The target is the nucleotide exchange factor GrpE from Buchnera aphidicola.

Target sequence: MINKIKIIKNLISDEKKEILFINKLSDKNMDIYLKRIEKDIYIFHKYSLSKIISSILPDIDNIEKSIALSKLDKKFQLIYIELKNILKLVMNVLNKYHVTTIYNTNVLLDPSIHQAISVSSSTTIQKNYIIEVMQKGYKLYKRVLRPAMVIVSQ

Starting minibinder: NALKEIRRLAREVFKRVKRIVRRLKGMAPEIRKLLRKVLRRLVYLAEAIDEIIEAAGDEEYAKGRRRRKRELEEDEEDVEEIEREAQ

In silico complex, binder last:
């Protein structure tokens, strides 16, 4: 009779220890889960910003083409001015958030930021240097959102 | 933050480009075509940004959801009108 009571008390104590251990694991698992969620949210926001800015770049290109076309005819001079102001407004905001433009000529081709779409002869530009930028590239901080599409001297 | 400021930018650019496109009605079809594409893409961009900010659980931003949806529906109607004029 007394040995049965001790055996039962030991079983209850072991169950209590197991429940406490499970509860501690649950708390640690919750902390790990919350930290993973915080990391996923941070990555989601960073990726989303990069994606949104990248999706603006064709619109910047179309505004720049419209500026070039409107410059050709003085009856569109007001439109030209308005479009330049819109482009300035866009670039001011993008520059504030650390977007920079890849557009320099007469620099050595750098495959990490340039994509050569053709080669051409030049009397003034050294071989393997950029002659012309056909489409501007962009970076968000150090991340290349889009390489510049360039003509390289050969 | 950055996404909210870009969202406000998209709305401002949309309004300014729309005014230009309407002033070019019947003129400069190549310029009008380029800017019409900008208008269409800005509607999609604004929708995408709103979805991202609301999915992140920004409750203050969610307070303006009905107003922003109405504005986008109006902008969508304007773009459809402009696209039909190009045909």
């Amino acid at each position: 009779m007394i040995n049965k009571i001790k055996i039962i008390k030991n079983l209850i104590s072991d169950e209590k220890k197991e429940i406490l251990f499970i509860n501690k694991l649950s708390d640690k698992n919750m902390d790990i889960y919350l930290k993973r969620i915080e990391k996923d949210i941070y990555i989601f926001h960073k990726y989303s910003l990069s994606k949104i800015i990248s999706s603006i770049l064709p619109d910047i290109d179309n505004i720049e083409k419209s500026i070039a076309l409107s410059k050709l005819d003085k009856k569109f001079q007001l439109i030209y001015i308005e479009l330049k102001n819109i482009l300035k407004l866009v670039m001011n905001v993008l520059n504030k958030y650390h977007v920079t433009t890849i557009y320099n000529t007469n620099v050595l081709l750098d495959p990490s930021i340039h994509q050569a779409i053709s080669v051409s002869s030049s009397t003034t530009i050294q071989k393997n240097y950029i002659i012309e930028v056909m489409q501007k590239g962009y970076k968000l901080y150090k991340r290349v959102l889009r390489p510049a599409m360039v003509i390289v001297s050969q | 933050n950055a996404l909210k400021e870009i969202r406000r930018l998209a709305r401002e650019v949309f309004k300014r480009v729309k005014r230009i496109v309407r002033r070019l009605k019947g003129m400069a079809p190549e310029i009008r075509k380029l800017l019409r594409k900008v208008l269409r893409r800005l509607v999609y961009l604004a929708e995408a940004i709103d979805e991202i900010i609301e999915a992140a659980g920004d409750e203050e931003y969610a307070k303006g959801r009905r107003r922003r949806k109405r504005e986008l529906e109006e902008d969508e109607e304007d773009v459809e009108e402009i696209e039909r004029e190009a045909q």

The structures and the gains or losses in binding all came from computation, and no experiment confirmed them.

## L35P

The first mutant put proline in place of Leu35, a residue in the binder's second helix that rested against the target's Ser66 and Leu83. It was a far poorer predicted binder, and no reliable complex could be modelled. Proline lacks the backbone NH needed for helical hydrogen bonding, so it probably disturbed the helix as well as removing a hydrophobic contact.

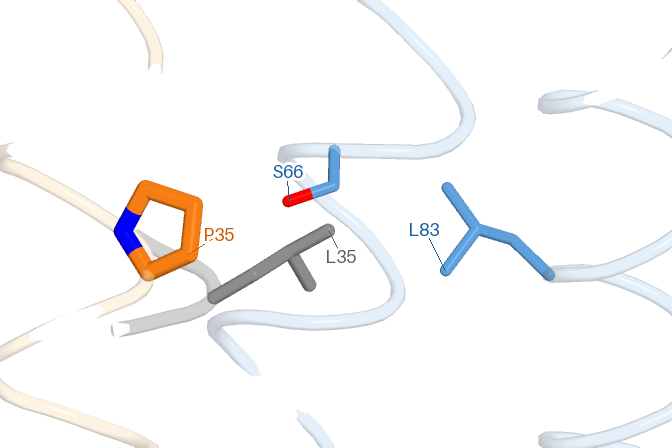
L35P overlaid on the starting pose, with the old side chain in gray, the new one in orange and the target's Ser66 and Leu83 in blue. Each close-up shows one of several predicted models, with close polar atoms joined by dashes; the text follows the consensus of the predictions, so the two can differ.

## A2V and K37E

Ala2, at the start of the binder's first helix, touched the target's Leu49 and Tyr97, while Lys37 in the second only grazed Asp59 and Asn62. With A2V and K37E together, predicted affinity was essentially unchanged, and the starting design remained the baseline.

Val2 kept alanine's partners, and Glu37 made a hydrogen bond to the target's Asn62. Elsewhere, binder Leu3, Ile6 and Ile52 lost touch with target Leu49, Ile53 and Phe44, respectively. Gains and losses may have cancelled, or each may have mattered little.

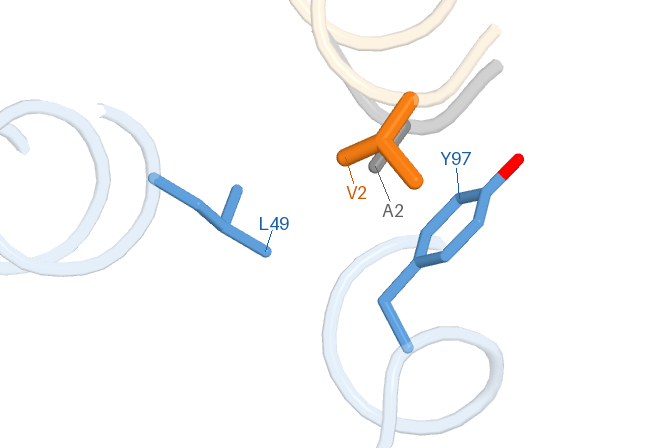
A2V beside the target's Leu49 and Tyr97.

## V38K and I49F

Both mutations fell in the second helix, where Val38 lay against the target's Asp59 and Ile49 against the target's Ile52. The pair was predicted to weaken binding sharply and left the binder's placement uncertain. A lysine near an aspartate might look attractive, but both new side chains were larger than the old ones, and either could have crowded the interface.

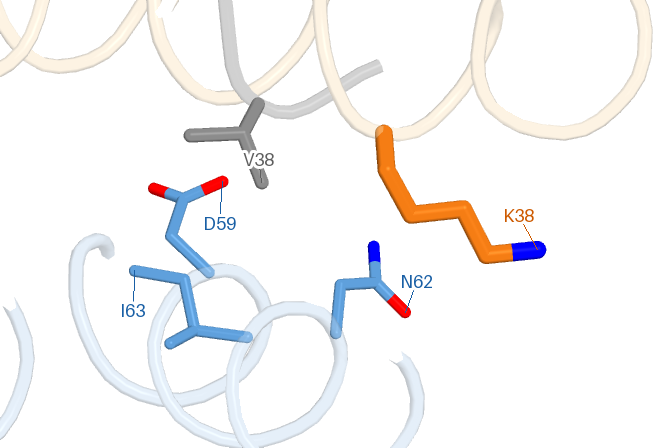
V38K overlaid on the starting pose, near the target's Asp59, Asn62 and Ile63.

## L9K

Leu9 in the first helix sat against a hydrophobic patch formed by the target's Leu89, Val90 and Val93. The L9K mutant was expected to be a weaker binder, and it had no dependable modelled position on the target. Burying a charge in this patch would likely cost favorable interactions with water and offer no salt bridge in return.

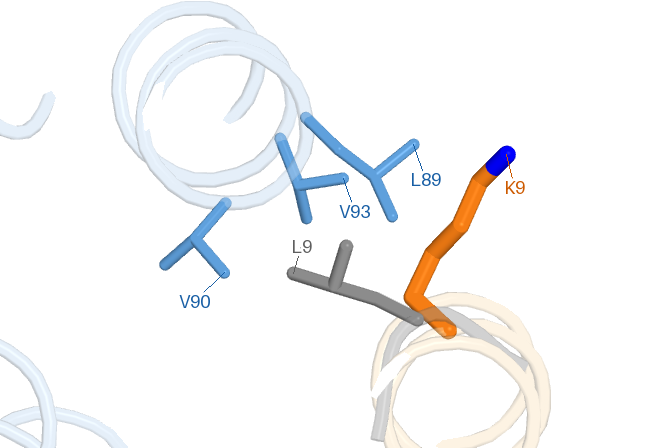
L9K with the target's Leu89, Val90 and Val93.

## L35G

This mutant returned to the leucine that contacted the target's Ser66 and Leu83, now substituting glycine. Predicted affinity was much lower, and again no convincing complex emerged. Glycine has no side chain to fill the space and is a poor helix former. Since proline also destabilizes helices, neither mutant separated the value of leucine's contacts from its support of the fold.

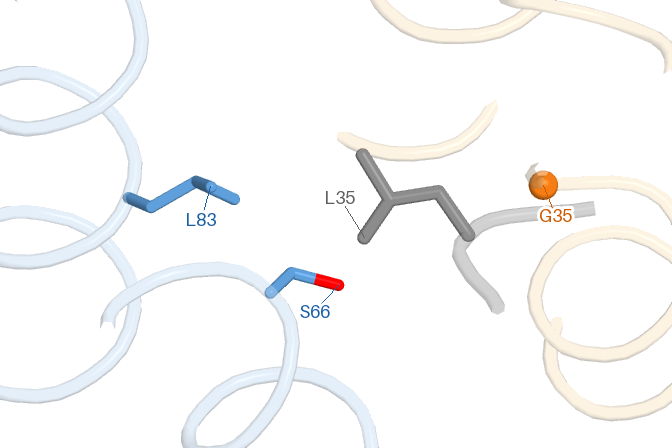
L35G overlaid on the starting pose, beside the target's Ser66 and Leu83.

## I6V

Ile6 in the first helix touched the target's Ile53, and I6V shortened it by one carbon. Predicted binding stayed about level, so the baseline was kept. Val6 no longer reached Ile53 and only brushed the target's Leu49, Ile52 and Ile56, suggesting that the original contact contributed little.

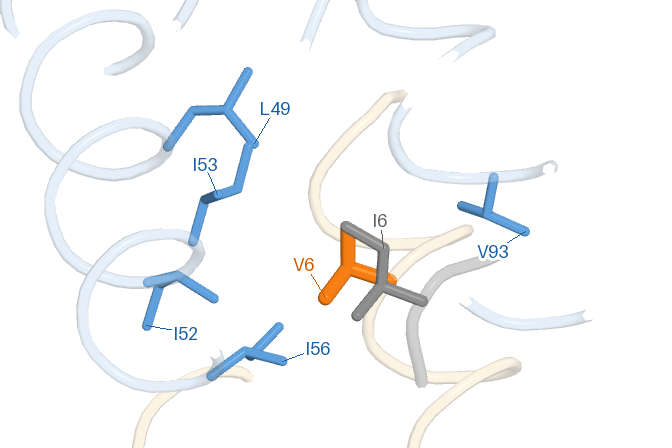
I6V among the target's Leu49, Ile52, Ile53, Ile56 and Val93.

## A2P

Proline next replaced Ala2, the binder residue next to the target's Leu49 and Tyr97. The mutant was a better predicted binder and became the baseline.

Pro2 touched the same two residues, so new partners did not explain the gain. At the very start of a helix, proline's missing NH costs little, and its rigid ring may have steadied the first turn while offering a compact nonpolar surface.

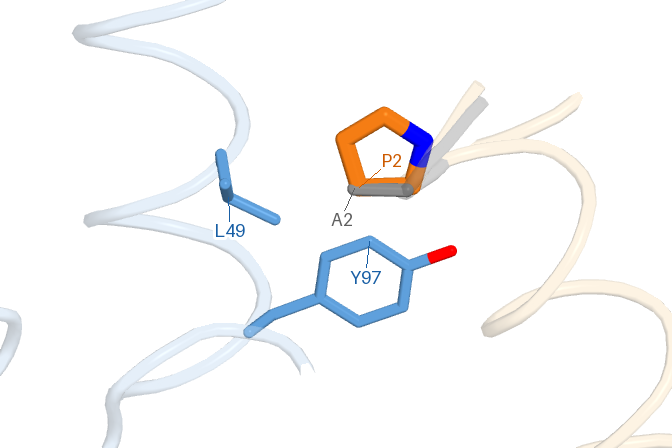
A2P beside the target's Leu49 and Tyr97.

## E12P and I49V

Glu12, in the middle of the first helix, leaned on the target's Leu89, and Ile49 in the second met the target's Ile52. Combining E12P with I49V gave what was expected to be a much weaker binder than the Pro2 baseline.

Val49 kept its partner, but Pro12 made no lasting target contact. Along the first helix, Glu5, Ile6 and Val13 lost their respective contacts with target Val93, Ile53 and Ile86, while Val17 picked up Ile86. That pattern suggested a helix distorted by proline, although a contribution from I49V could not be excluded.

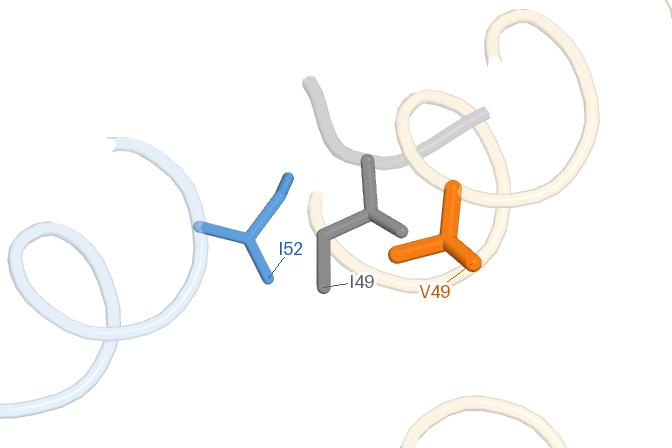
I49V against the target's Ile52.

## I31T

Near the start of the second helix, Ile31 nestled against the target's Leu69 and Ser70. Changing it to threonine was predicted to weaken binding greatly, and the model could not place the binder with confidence. Threonine branches like isoleucine but is smaller and carries a hydroxyl, so it probably offered too little hydrophobic surface to Leu69.

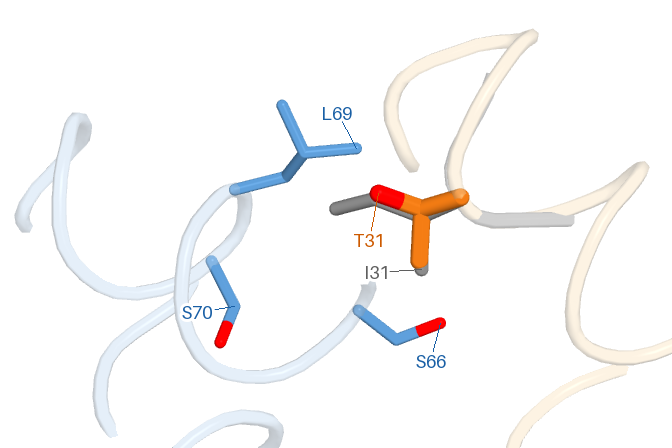
I31T overlaid on the baseline pose, near the target's Ser66, Leu69 and Ser70.

## P2I and A56D

Pro2 contacted the target's Leu49 and Tyr97, and Ala56 in the second helix touched the target's His45. With P2I and A56D, predicted affinity was lower, and neither mutation was kept.

Both new residues retained the old partners. Binder Leu3, Ile6 and Ile52 lost the same contacts as in the A2V and K37E mutant, where predicted binding had held steady, so those losses were not a sufficient explanation. Giving up proline's rigidity, adding a charge at position 56, or both may have been responsible.

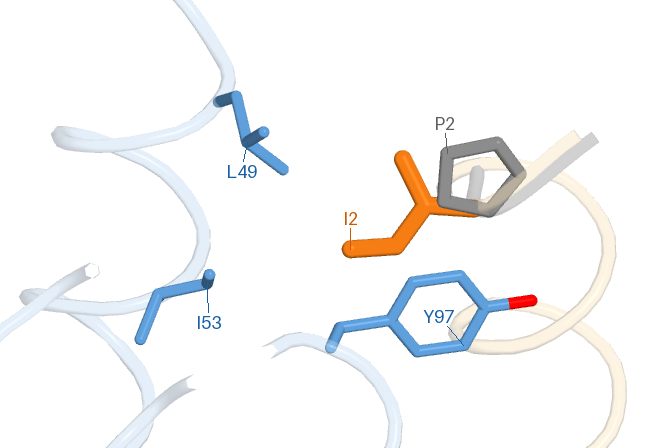
P2I with the earlier binder overlaid on the new pose, near the target's Leu49, Ile53 and Tyr97.

## A56Y

Ala56, whose contact was with the target's His45, was changed to tyrosine. This mutant was expected to be a stronger binder, and A56Y joined A2P in the baseline. Tyr56 still touched His45 and also reached the target's Phe44. Its broad ring likely covered aromatic surface that alanine's methyl group had left exposed.

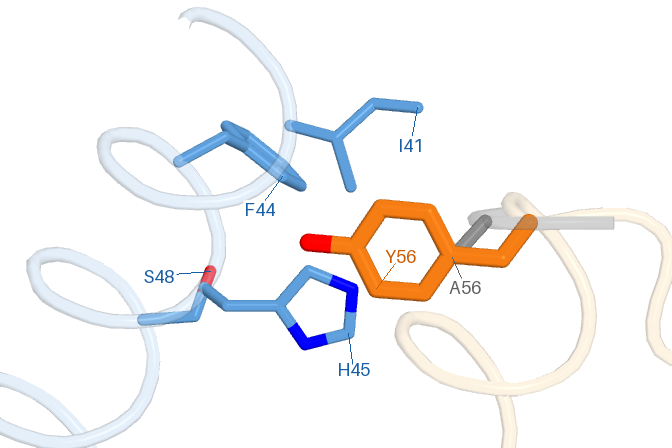
A56Y with the target's Ile41, Phe44, His45 and Ser48.

## L34V and L45T

Two leucines in the second helix were replaced together. Leu34 lay along the target's Asn62 and Lys65, and Leu45 against the target's Ile52 and Ile56. Predicted affinity was much higher with L34V and L45T, and both entered the baseline.

Val34 kept the same neighbors, whereas Thr45 only skimmed the target's Ser55 and Ile56. The contacts did not explain the gain, since hydrophobic packing had apparently been given up. Smaller side chains may have let the helix settle more comfortably, but neither mutation was tested alone.

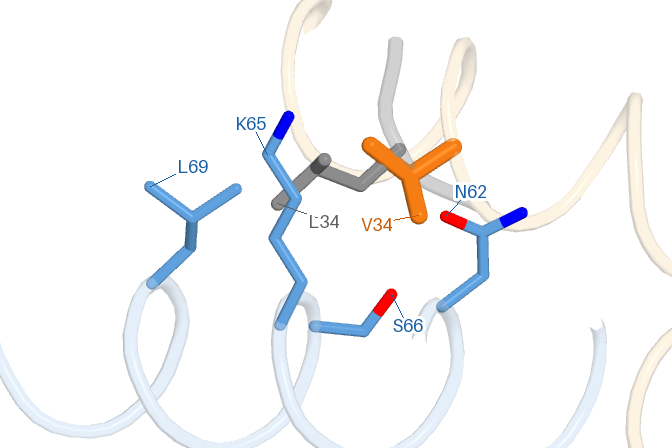
L34V near the target's Asn62, Lys65, Ser66 and Leu69.

## E5M

Glu5 in the first helix touched the target's Val93, Lys96 and Tyr97, forming a salt bridge with the lysine and a hydrogen bond with the tyrosine. Swapping it for methionine produced a far poorer predicted binder. Met5 retained only a packing contact with Tyr97. The likely cost was the loss of the carboxylate, whose two polar interactions methionine could not reproduce.

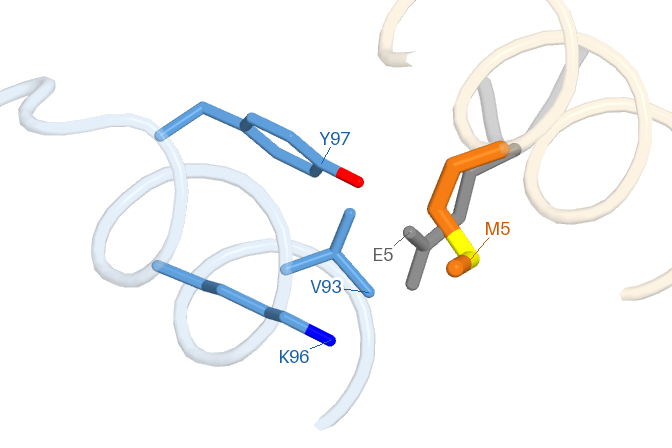
E5M beside the target's Val93, Lys96 and Tyr97.

## V34H

Histidine was tried in place of the binder's Val34, which touched the target's Asn62 and Lys65. The mutation made little difference to predicted affinity, and valine stayed. His34 kept both contacts and added a hydrogen bond to Asn62, which may only have repaid the cost of displacing water. Its tolerance of a larger residue also argued against small size alone being the requirement at this position.

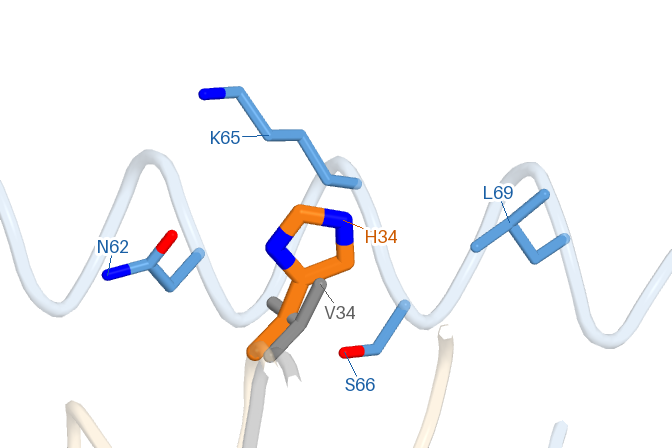
V34H near the target's Asn62, Lys65, Ser66 and Leu69.

## A55Y

Ala55 in the second helix touched the target's Lys9. The A55Y mutant was expected to bind about as well as the baseline and was not carried forward. Unlike its neighbor Tyr56, Tyr55 found no consistent contact with the target. One step along a helix turns a side chain by roughly 100 degrees, so this ring may have faced mostly solvent.

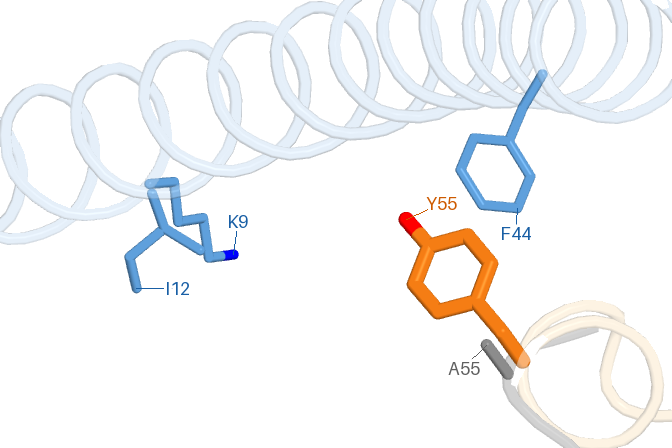
A55Y with the target's Lys9, Ile12 and Phe44.

## L9I and V38R

The binder's Leu9 covered the target's Leu89, Val90 and Val93, while Val38 rested on Asp59. Together, L9I and V38R were predicted to weaken binding severely, and no trustworthy bound arrangement was found.

Isoleucine branches closer to the backbone than leucine and may have fitted the patch poorly. Arginine, like the earlier lysine, may have been too long for position 38. Both of those basic residues arrived with a second mutation, so the case against them remained circumstantial.

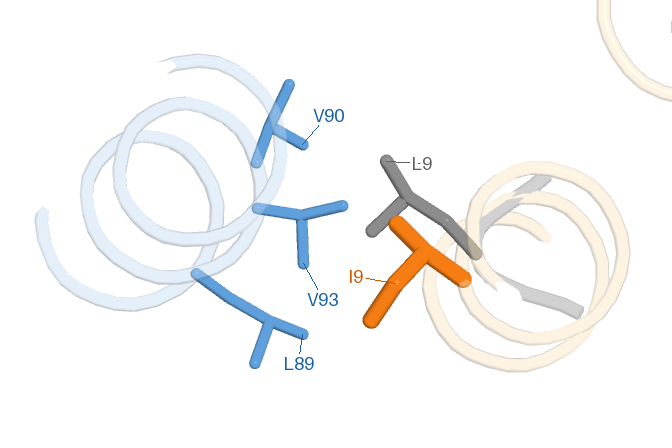
L9I with the target's Leu89, Val90 and Val93.

## What this target wants

The best design carried A2P, L34V, L45T and A56Y. It was a far better predicted binder than the starting design, with a confidently modelled interface.

Final sequence: NPLKEIRRLAREVFKRVKRIVRRLKGMAPEIRKVLRKVLRRLVYTAEAIDEIIEAYGDEEYAKGRRRRKRELEEDEEDVEEIEREAQ

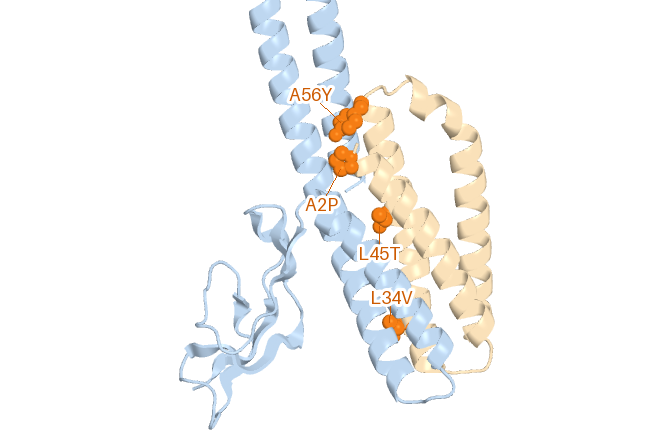
The final complex, with the target in pale blue, the binder in pale orange and the side chains that differ from the start as orange spheres.

The predictions favor two intact helices presenting well-fitted hydrophobic side chains. On the binder, that means Leu9 against the target's Leu89, Val90 and Val93, Ile31 against Leu69 and Ser70, and Leu35 against Ser66 and Leu83. They also favor an acidic residue at binder position 5 to engage the target's Lys96 and Tyr97. Binder Arg23 and Arg41 formed salt bridges with target Glu82 and Asp59 in the model, although neither was varied.

Toward the ends of the helices, the predictions favor proline at binder position 2 and an aromatic ring at 56, facing the target's Phe44 and His45. Val34 and Thr45 are supported as a pair, while positions 6, 34 and 55 each tolerated a substitution.

They argue against proline or glycine within the contacting helices, a charge at binder position 9, a small polar residue at 31 and loss of the carboxylate at 5. Long basic side chains at 38 look risky on less direct evidence. An added hydrogen bond or a larger side chain was not, by itself, enough to raise predicted affinity.